# Fitting a nanobody to the exposed strands of Cas6

An exposed protein sheet poses a mixed chemical problem: its backbone needs hydrogen bonds, its hydrophobic side chains favor cover, and its charges need water or a partner. Here a nanobody faced such a surface on a CRISPR-associated Cas6 C-terminal domain-containing protein from Eubacteriales. All structures and binding effects were computed, and none was tested at the bench.

Target sequence: MAQHFKKYLCDEKTEYLKSLTIEEKTLPKKHIEKIYSITPCVIKTAMGYWKGNLSLDDYENRIKSNLIKKYNQFLQTEIDENFPIYNFIAFDNKKPVSTVVKDVELLGDKVTLVISDDEESQKLAYLALGTGIGESNSRGCGFVNFRYL

Starting nanobody: QVQLVESGGGLVQAGGSLRLSCAASERIDDTYIMGWFRQAPGKEREFVAAISWSNGRTDYADSVKGRFTISRDNNKNTISLQMNSLKPEDTAVYYCAAGDIFAGGSYDDWFTHWGQGTQVTVSS

Here is the predicted structure of the unmutated complex.
Amino acid sequence: MAQHFKKYLCDEKTEYLKSLTIEEKTLPKKHIEKIYSITPCVIKTAMGYWKGNLSLDDYENRIKSNLIKKYNQFLQTEIDENFPIYNFIAFDNKKPVSTVVKDVELLGDKVTLVISDDEESQKLAYLALGTGIGESNSRGCGFVNFRYL
Amino acid sequence: QVQLVESGGGLVQAGGSLRLSCAASERIDDTYIMGWFRQAPGKEREFVAAISWSNGRTDYADSVKGRFTISRDNNKNTISLQMNSLKPEDTAVYYCAAGDIFAGGSYDDWFTHWGQGTQVTVSS
Repeated sequence: MAQHFKKYLCDEKTEYLKSLTIEEKTLPKKHIEKIYSITPCVIKTAMGYWKGNLSLDDYENRIKSNLIKKYNQFLQTEIDENFPIYNFIAFDNKKPVSTVVKDVELLGDKVTLVISDDEESQKLAYLALGTGIGESNSRGCGFVNFRYL
Repeated sequence: QVQLVESGGGLVQAGGSLRLSCAASERIDDTYIMGWFRQAPGKEREFVAAISWSNGRTDYADSVKGRFTISRDNNKNTISLQMNSLKPEDTAVYYCAAGDIFAGGSYDDWFTHWGQGTQVTVSS
């Protein structure tokens, strides 16, 4: 499962991002209200699981910076970080969620992000549908689903 | 357990203003989101506005954006909703709600504490 999933993510992510660019120009844009994890969102630290090692503010900055880097890399842009992406985060899990990749346990979370209404944040939310959020996406972490307004 | 008590509801003419308040029975942790919902007769409860307790970020339903302002007072352990340019369509029972971002739960159920509600009636 993990190897098949990794291959799918890599290949489909590239084609999805190309498709997203075309559809952005040709389809009505609906605003995304929320995105939420369907596989654990992972933010790695030198000490392991983030809680107790990062502040919530640092954790959120890692989520946002990671997504902006993905946007800039895939679309070959250098967007500013002066927009919120999301207004609220909630953790749907009470305990860390474990996943094992190549005999390494990664601990992550099931998060819900309430997406901001501005154009830049919406673009990042649409990107996240293809790339996922957080780290280790190629290992199956951080995949999301969404709900429109 | 946290109890929420709304106040400030009443009867007001269209175009008028009203300010709702919600007091929490104990100190609210920085991990909370608080907000306002409303329910008109025969309709489902709908989101109005929310605010993060820690950093003050806000969100609003499209129907109230630009007219309503949510705010918090950490010292008084309250949130408020300033409602301006009121319309008859704003008539509803308004509920204060709160949820801990770490309490867990489903995507749709993260507000776990609810007040009893306060009636707002906007006459034409």

Numbering runs sequentially along each chain, without an antibody scheme, and every replacement was in the binder.

## The strand around target F91 and the neighboring sheet

The first step, T58->V/G104->R, was predicted to destabilize the complex greatly. Binder T58 in CDR2 had grazed target N87 and F88, while G104 in CDR3 had shared a backbone hydrogen bond with target F91. No reliable pose emerged. Arginine may have crowded that backbone pairing, although its effect was not isolated.

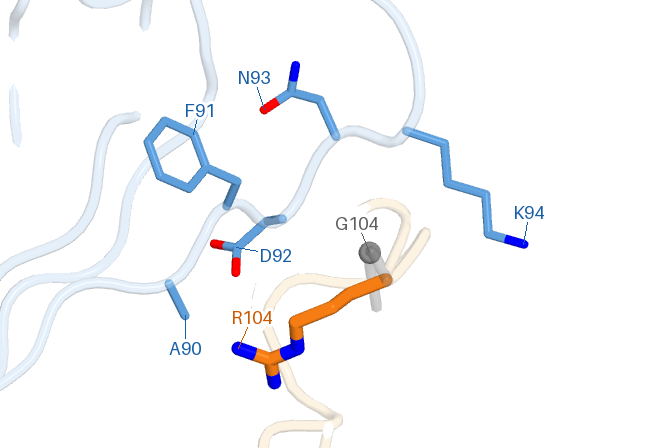
G104->R is overlaid on the earlier pose near target F91 and D92, with the old side chain gray, the new one orange and target residues blue. Each close-up shows one of several predicted models, with close polar atoms joined by dashes; the text follows the consensus of the predictions, so the two can differ.

With I101->L/Y107->F, predicted affinity fell sharply. Binder I101 had rested against target I89 and A90 and bonded to the F91 backbone, while binder Y107 had covered target Y36 and T112. Both replacements were conservative, yet the variant could not be placed with confidence.

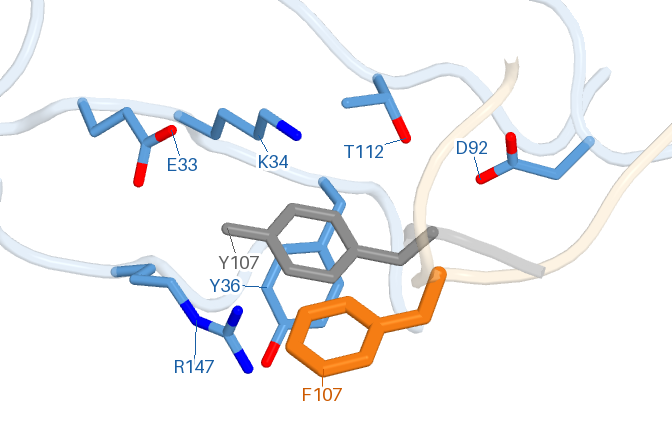
Y107->F is overlaid on the earlier pose beside target Y36 and T112.

I33->Y/Y107->N was far inferior by the score, and the start remained the running best. Binder I33 in CDR1 had leaned on target F88. Extra bulk there, or loss of the ring facing target Y36, could explain why no convincing pose remained.

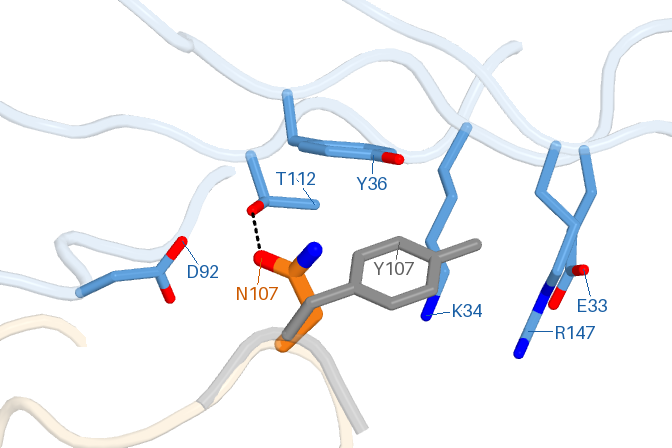
Y107->N appears with target K34, Y36 and T112.

T58->R/Y107->F strengthened the modelled interaction and became the running best. Binder R58, like threonine, only brushed target N87 and F88. Without its hydroxyl, the ring at binder 107 kept target T112 and exchanged Y36 for V114, plausibly a suitable nonpolar neighbor. Neither replacement earned sole credit, but tolerance of F107 here cast suspicion on the earlier I101->L.

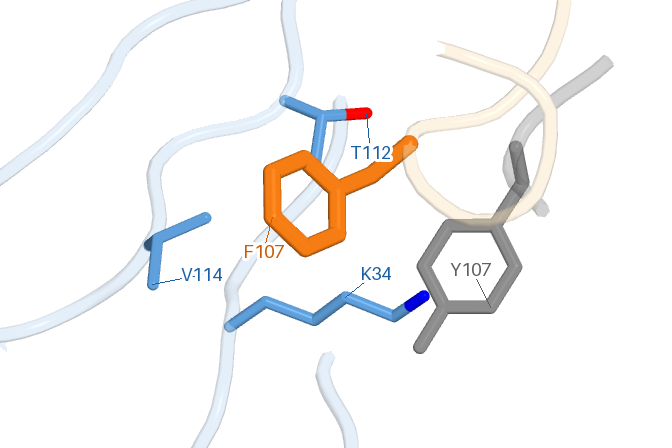
Y107->F is shown near target K34, T112 and V114, with the old binder laid onto the new pose.

## The CDR3 loop

G99->F alone made predicted affinity fall steeply. The glycine had lacked a steady partner; phenylalanine reached target L9, with the nanobody in a different pose. The added bulk perhaps disturbed the loop's original fit.

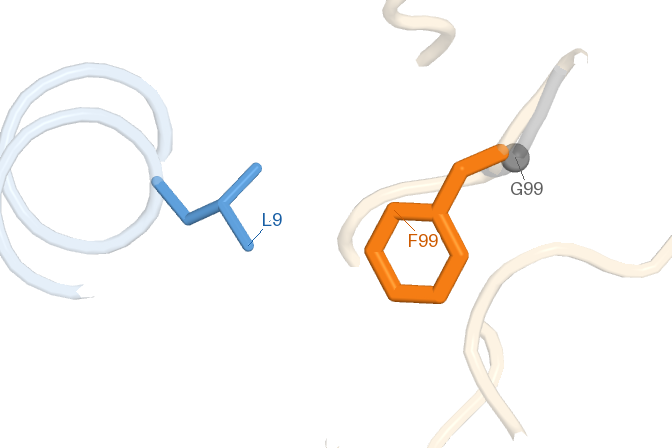
G99->F is shown beside target L9, with the old binder laid onto the new pose.

G99->F/G105->R/S106->R was predicted to stabilize the complex greatly, and all three were carried forward. Binder F99 now met target A90, as did binder I101. Binder F107 traded target V114 for K34 and Y36, while binder D108 lost a salt bridge to target K34.

Position 105 gave up its backbone hydrogen bond to target D92, which both arginines only skimmed, as S106 had. Since F99 alone had fared badly, one or both arginines presumably helped, perhaps through loop shape or attraction to that aspartate.

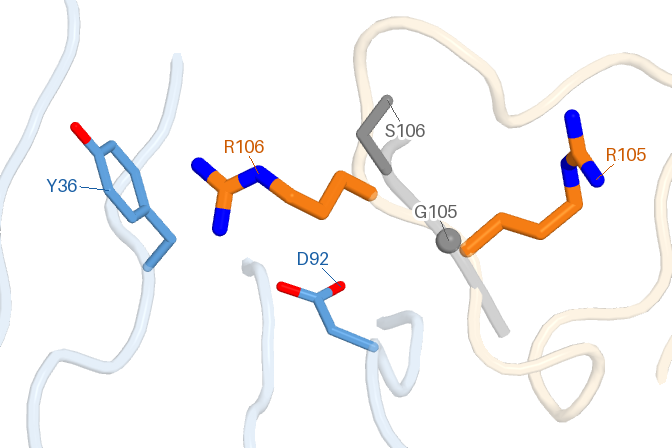
G105->R/S106->R appears with target Y36 and D92.

The modelled interaction became much weaker with F102->R/F107->Y/W110->F, and the pose was uncertain. Binder F102 had lain against target W50, K51 and F91; binder F107 against target K34, Y36, T112 and R147; and binder W110 against target K34, A90, T112 and V114. Changing these rings together probably sacrificed packing, but obscured which mattered most.

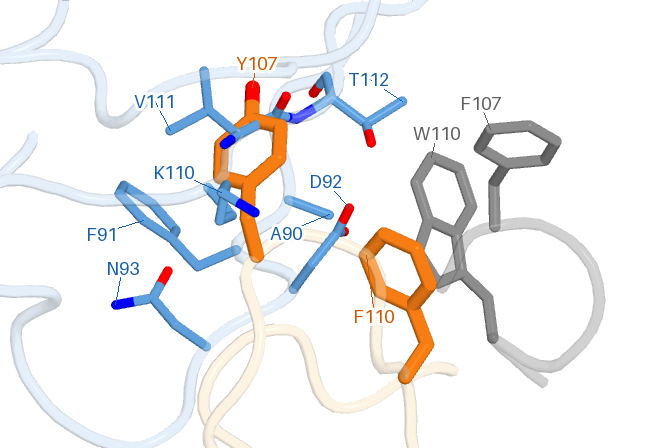
F107->Y/W110->F is overlaid on the earlier pose near target A90, D92 and T112.

I33->S/G104->F/F107->M sent predicted affinity far down, leaving no dependable pose. This step shrank the side chain against target F88, added bulk at the backbone pairing with target F91, and removed the ring beside target Y36. Any of these could have hurt.

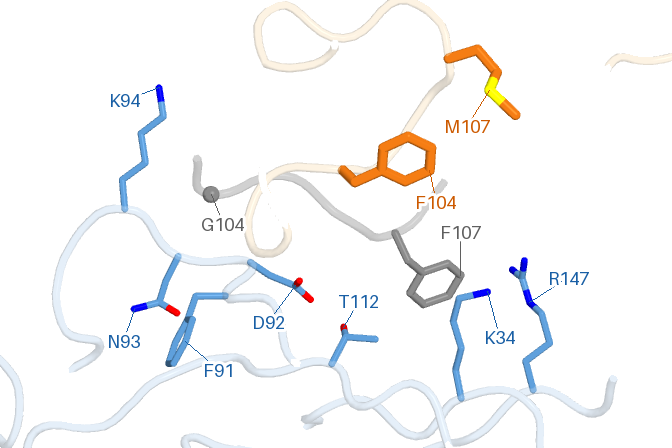
G104->F/F107->M is overlaid on the earlier pose near target K34, F91 and T112.

By the score, I33->V/F99->L was far inferior. Binder V33 still reached target F88, but L99 lost the ring's contact with target A90, and binder W110 parted from target K34. The smaller side chains may have left the interface underfilled.

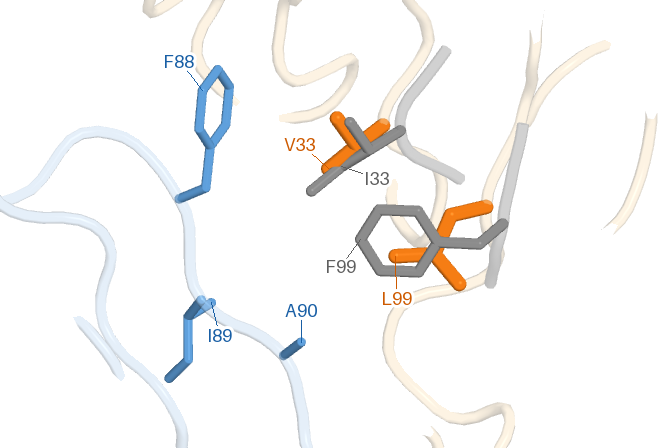
I33->V/F99->L appears with target F88, I89 and A90.

## The aromatic patch at target W50

F99->M/F102->L was predicted to destabilize the complex severely. Methionine scarcely reached target A90, and leucine kept target K51 and F91 but lost W50. New hydrogen bonds from binder S54 and N55 to target E60 did not compensate. Hydrophobicity alone seemed insufficient at one or both positions.

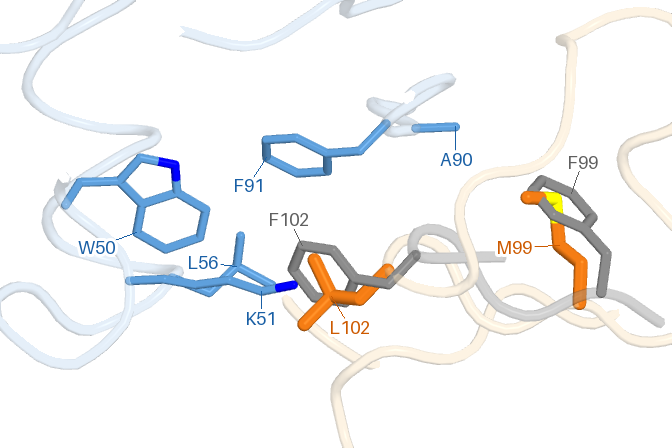
F99->M/F102->L appears with target W50, K51, A90 and F91.

Predicted affinity fell heavily with F102->R/A103->P, and no trustworthy pose was found. The ring against target W50 and F91 was gone, while proline restricted the backbone where alanine had lightly touched target K94.

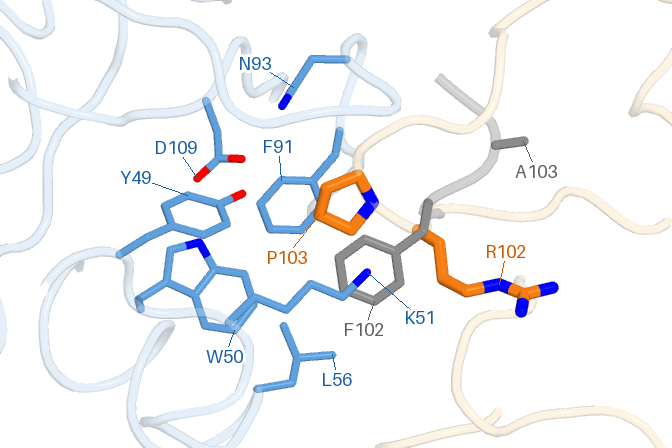
F102->R/A103->P is overlaid on the earlier pose near target W50, K51 and F91.

F102->R by itself also made the modelled interaction much weaker and the placement unreliable. This replacement was therefore enough to do the damage. A flexible cation was probably a poor substitute for a ring beside target W50 and F91, especially with the target's positive K51 nearby.

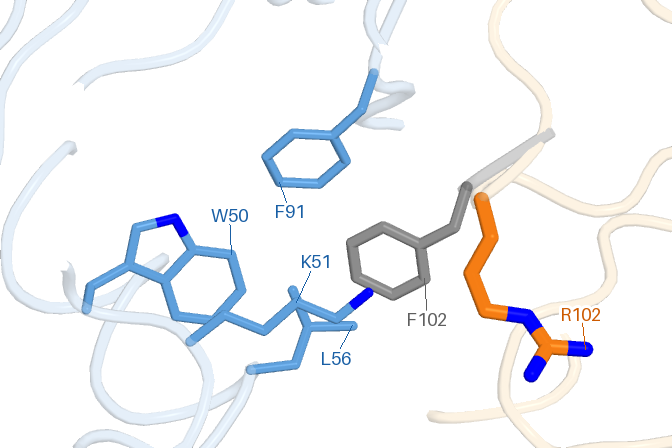
F102->R is overlaid on the earlier pose among target W50, K51, L56 and F91.

F102->R/R105->G was likewise far inferior by the score, with no credible pose. Restoring glycine near target D92 offset the added charge without rescuing the design, suggesting that the trouble at binder 102 was local.

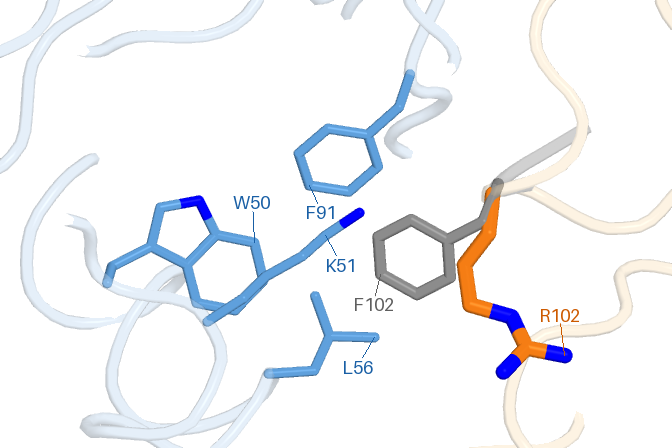
F102->R appears with target W50, K51, L56 and F91.

## CDR2 and the CDR3 contacts across the sheet

I51->V/R58->K/F107->L lowered predicted affinity. Binder positions 51 and 58 stayed at the fringe of target F88, whereas L107 kept only target Y36, losing K34, T112 and R147. Binder I101 exchanged target A90 for L56, and target K34 lost binder W110 but regained its salt bridge with binder D108. Reduced coverage by leucine was a plausible cause.

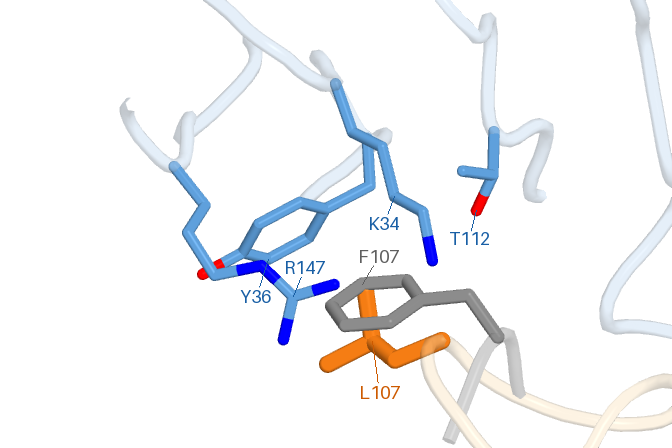
F107->L appears with target K34, Y36, T112 and R147.

F111->Y was superior by the score and joined the running best. Neither ring held a steady contact with the target, and binder I101 lost its packing against target F91 while keeping the backbone bond. The contacts did not explain the gain.

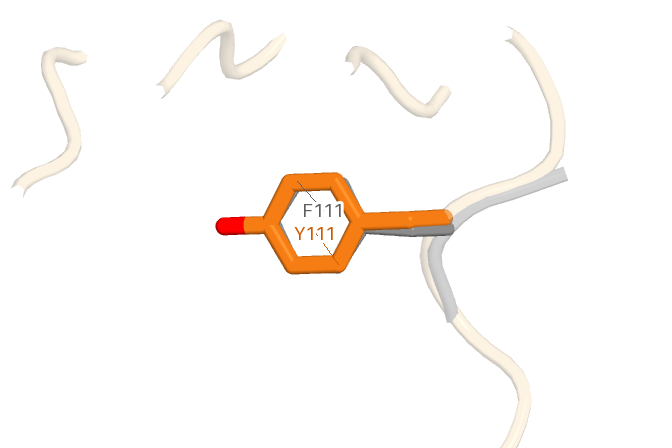
F111->Y is shown with no target residue close enough to draw.

The modelled interaction weakened greatly with A50->M. Methionine, like alanine, lay against target F88, but the pose shifted and binder R58 lost a backbone hydrogen bond to target N87. Separating the like charges of binder D62 and target D117 was not enough to offset this. The longer side chain probably displaced the nanobody.

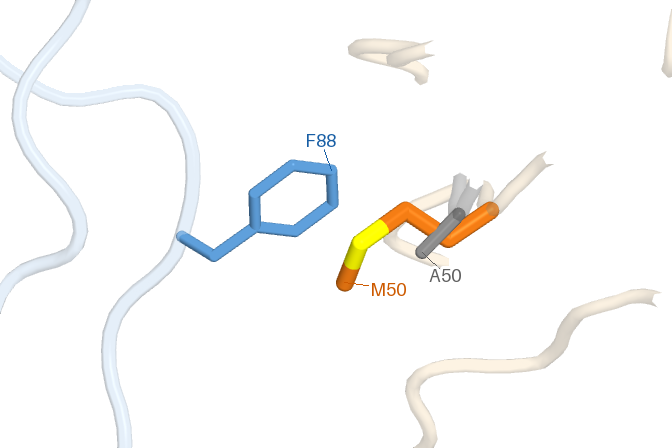
A50->M appears beside target F88.

S52->D/R57->Y/I101->M was predicted to destabilize the complex strongly, and its pose was unresolved. Binder S52 had adjoined target F88, an awkward neighbor for a carboxylate. Binder R57, though near the target's positive K64, had contacted target P84 and N87 and bonded to the Y86 backbone. Methionine also replaced the branched side chain against target I89 and A90. The individual costs could not be separated.

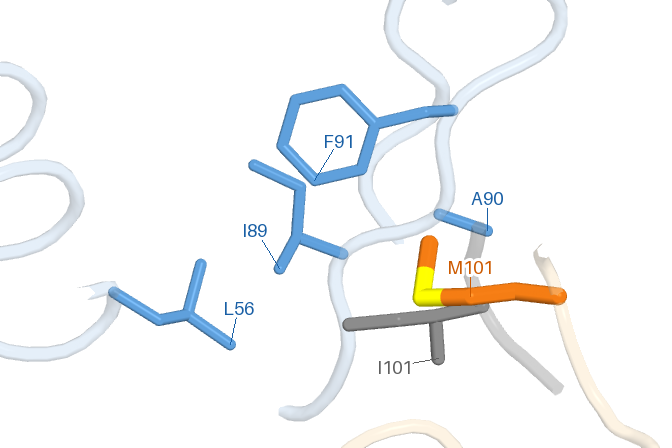
I101->M is overlaid on the earlier pose near target L56, I89, A90 and F91.

G104->A caused a large fall in predicted affinity. The backbone bond to target F91 survived, but binder I101 lost contact with target A90. Such a cost from one methyl group suggested a need for glycine's small size or backbone freedom, consistent with the arginine and phenylalanine variants.

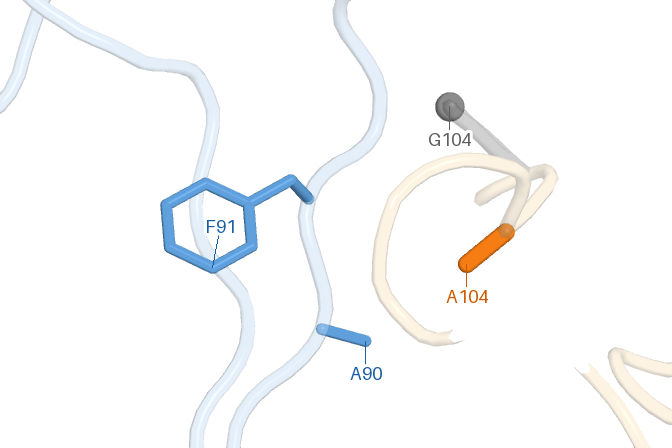
G104->A is shown near target A90 and F91, with the old binder laid onto the new pose.

## The whole interface

The best design carried T58->R/G99->F/G105->R/S106->R/Y107->F/F111->Y. It was far superior to the start by the score, with a confidently predicted interface.

Final nanobody: QVQLVESGGGLVQAGGSLRLSCAASERIDDTYIMGWFRQAPGKEREFVAAISWSNGRRDYADSVKGRFTISRDNNKNTISLQMNSLKPEDTAVYYCAAFDIFAGRRFDDWYTHWGQGTQVTVSS

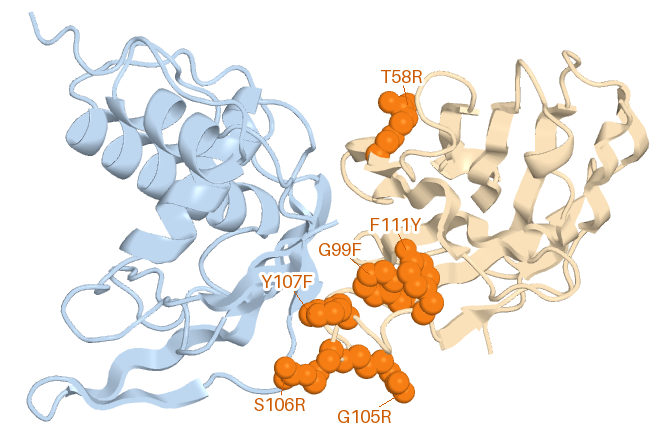
The final complex shows the target in pale blue and the binder in pale orange, with side chains changed from the start as orange spheres.

The predictions favored aromatic cover around a close backbone pairing. Binder I101 and G104 bonded to target F91, and binder F102 covered target W50, K51, L56 and F91. Binder F107 and W110 spread over the sheet around target K34 and T112. Target F88 sat against binder I33, D59 and the small A50 and S52. Salt bridges joined binder K65 to target D117 and binder D108 to target R147, while binder R57 and R58 hydrogen-bonded to target Y86 and N87.

Single replacements gave the clearest predicted preferences: phenylalanine over arginine at binder 102, glycine at 104, a small residue at 50 and, for unexplained reasons, tyrosine at 111. Binder F99 was favored only alongside R105 and R106, and was not among the final steady contacts. The changes to avoid, by these predictions, were charge in the aromatic patch, bulk at the tight positions and, less certainly, aliphatic substitutes for the CDR3 rings.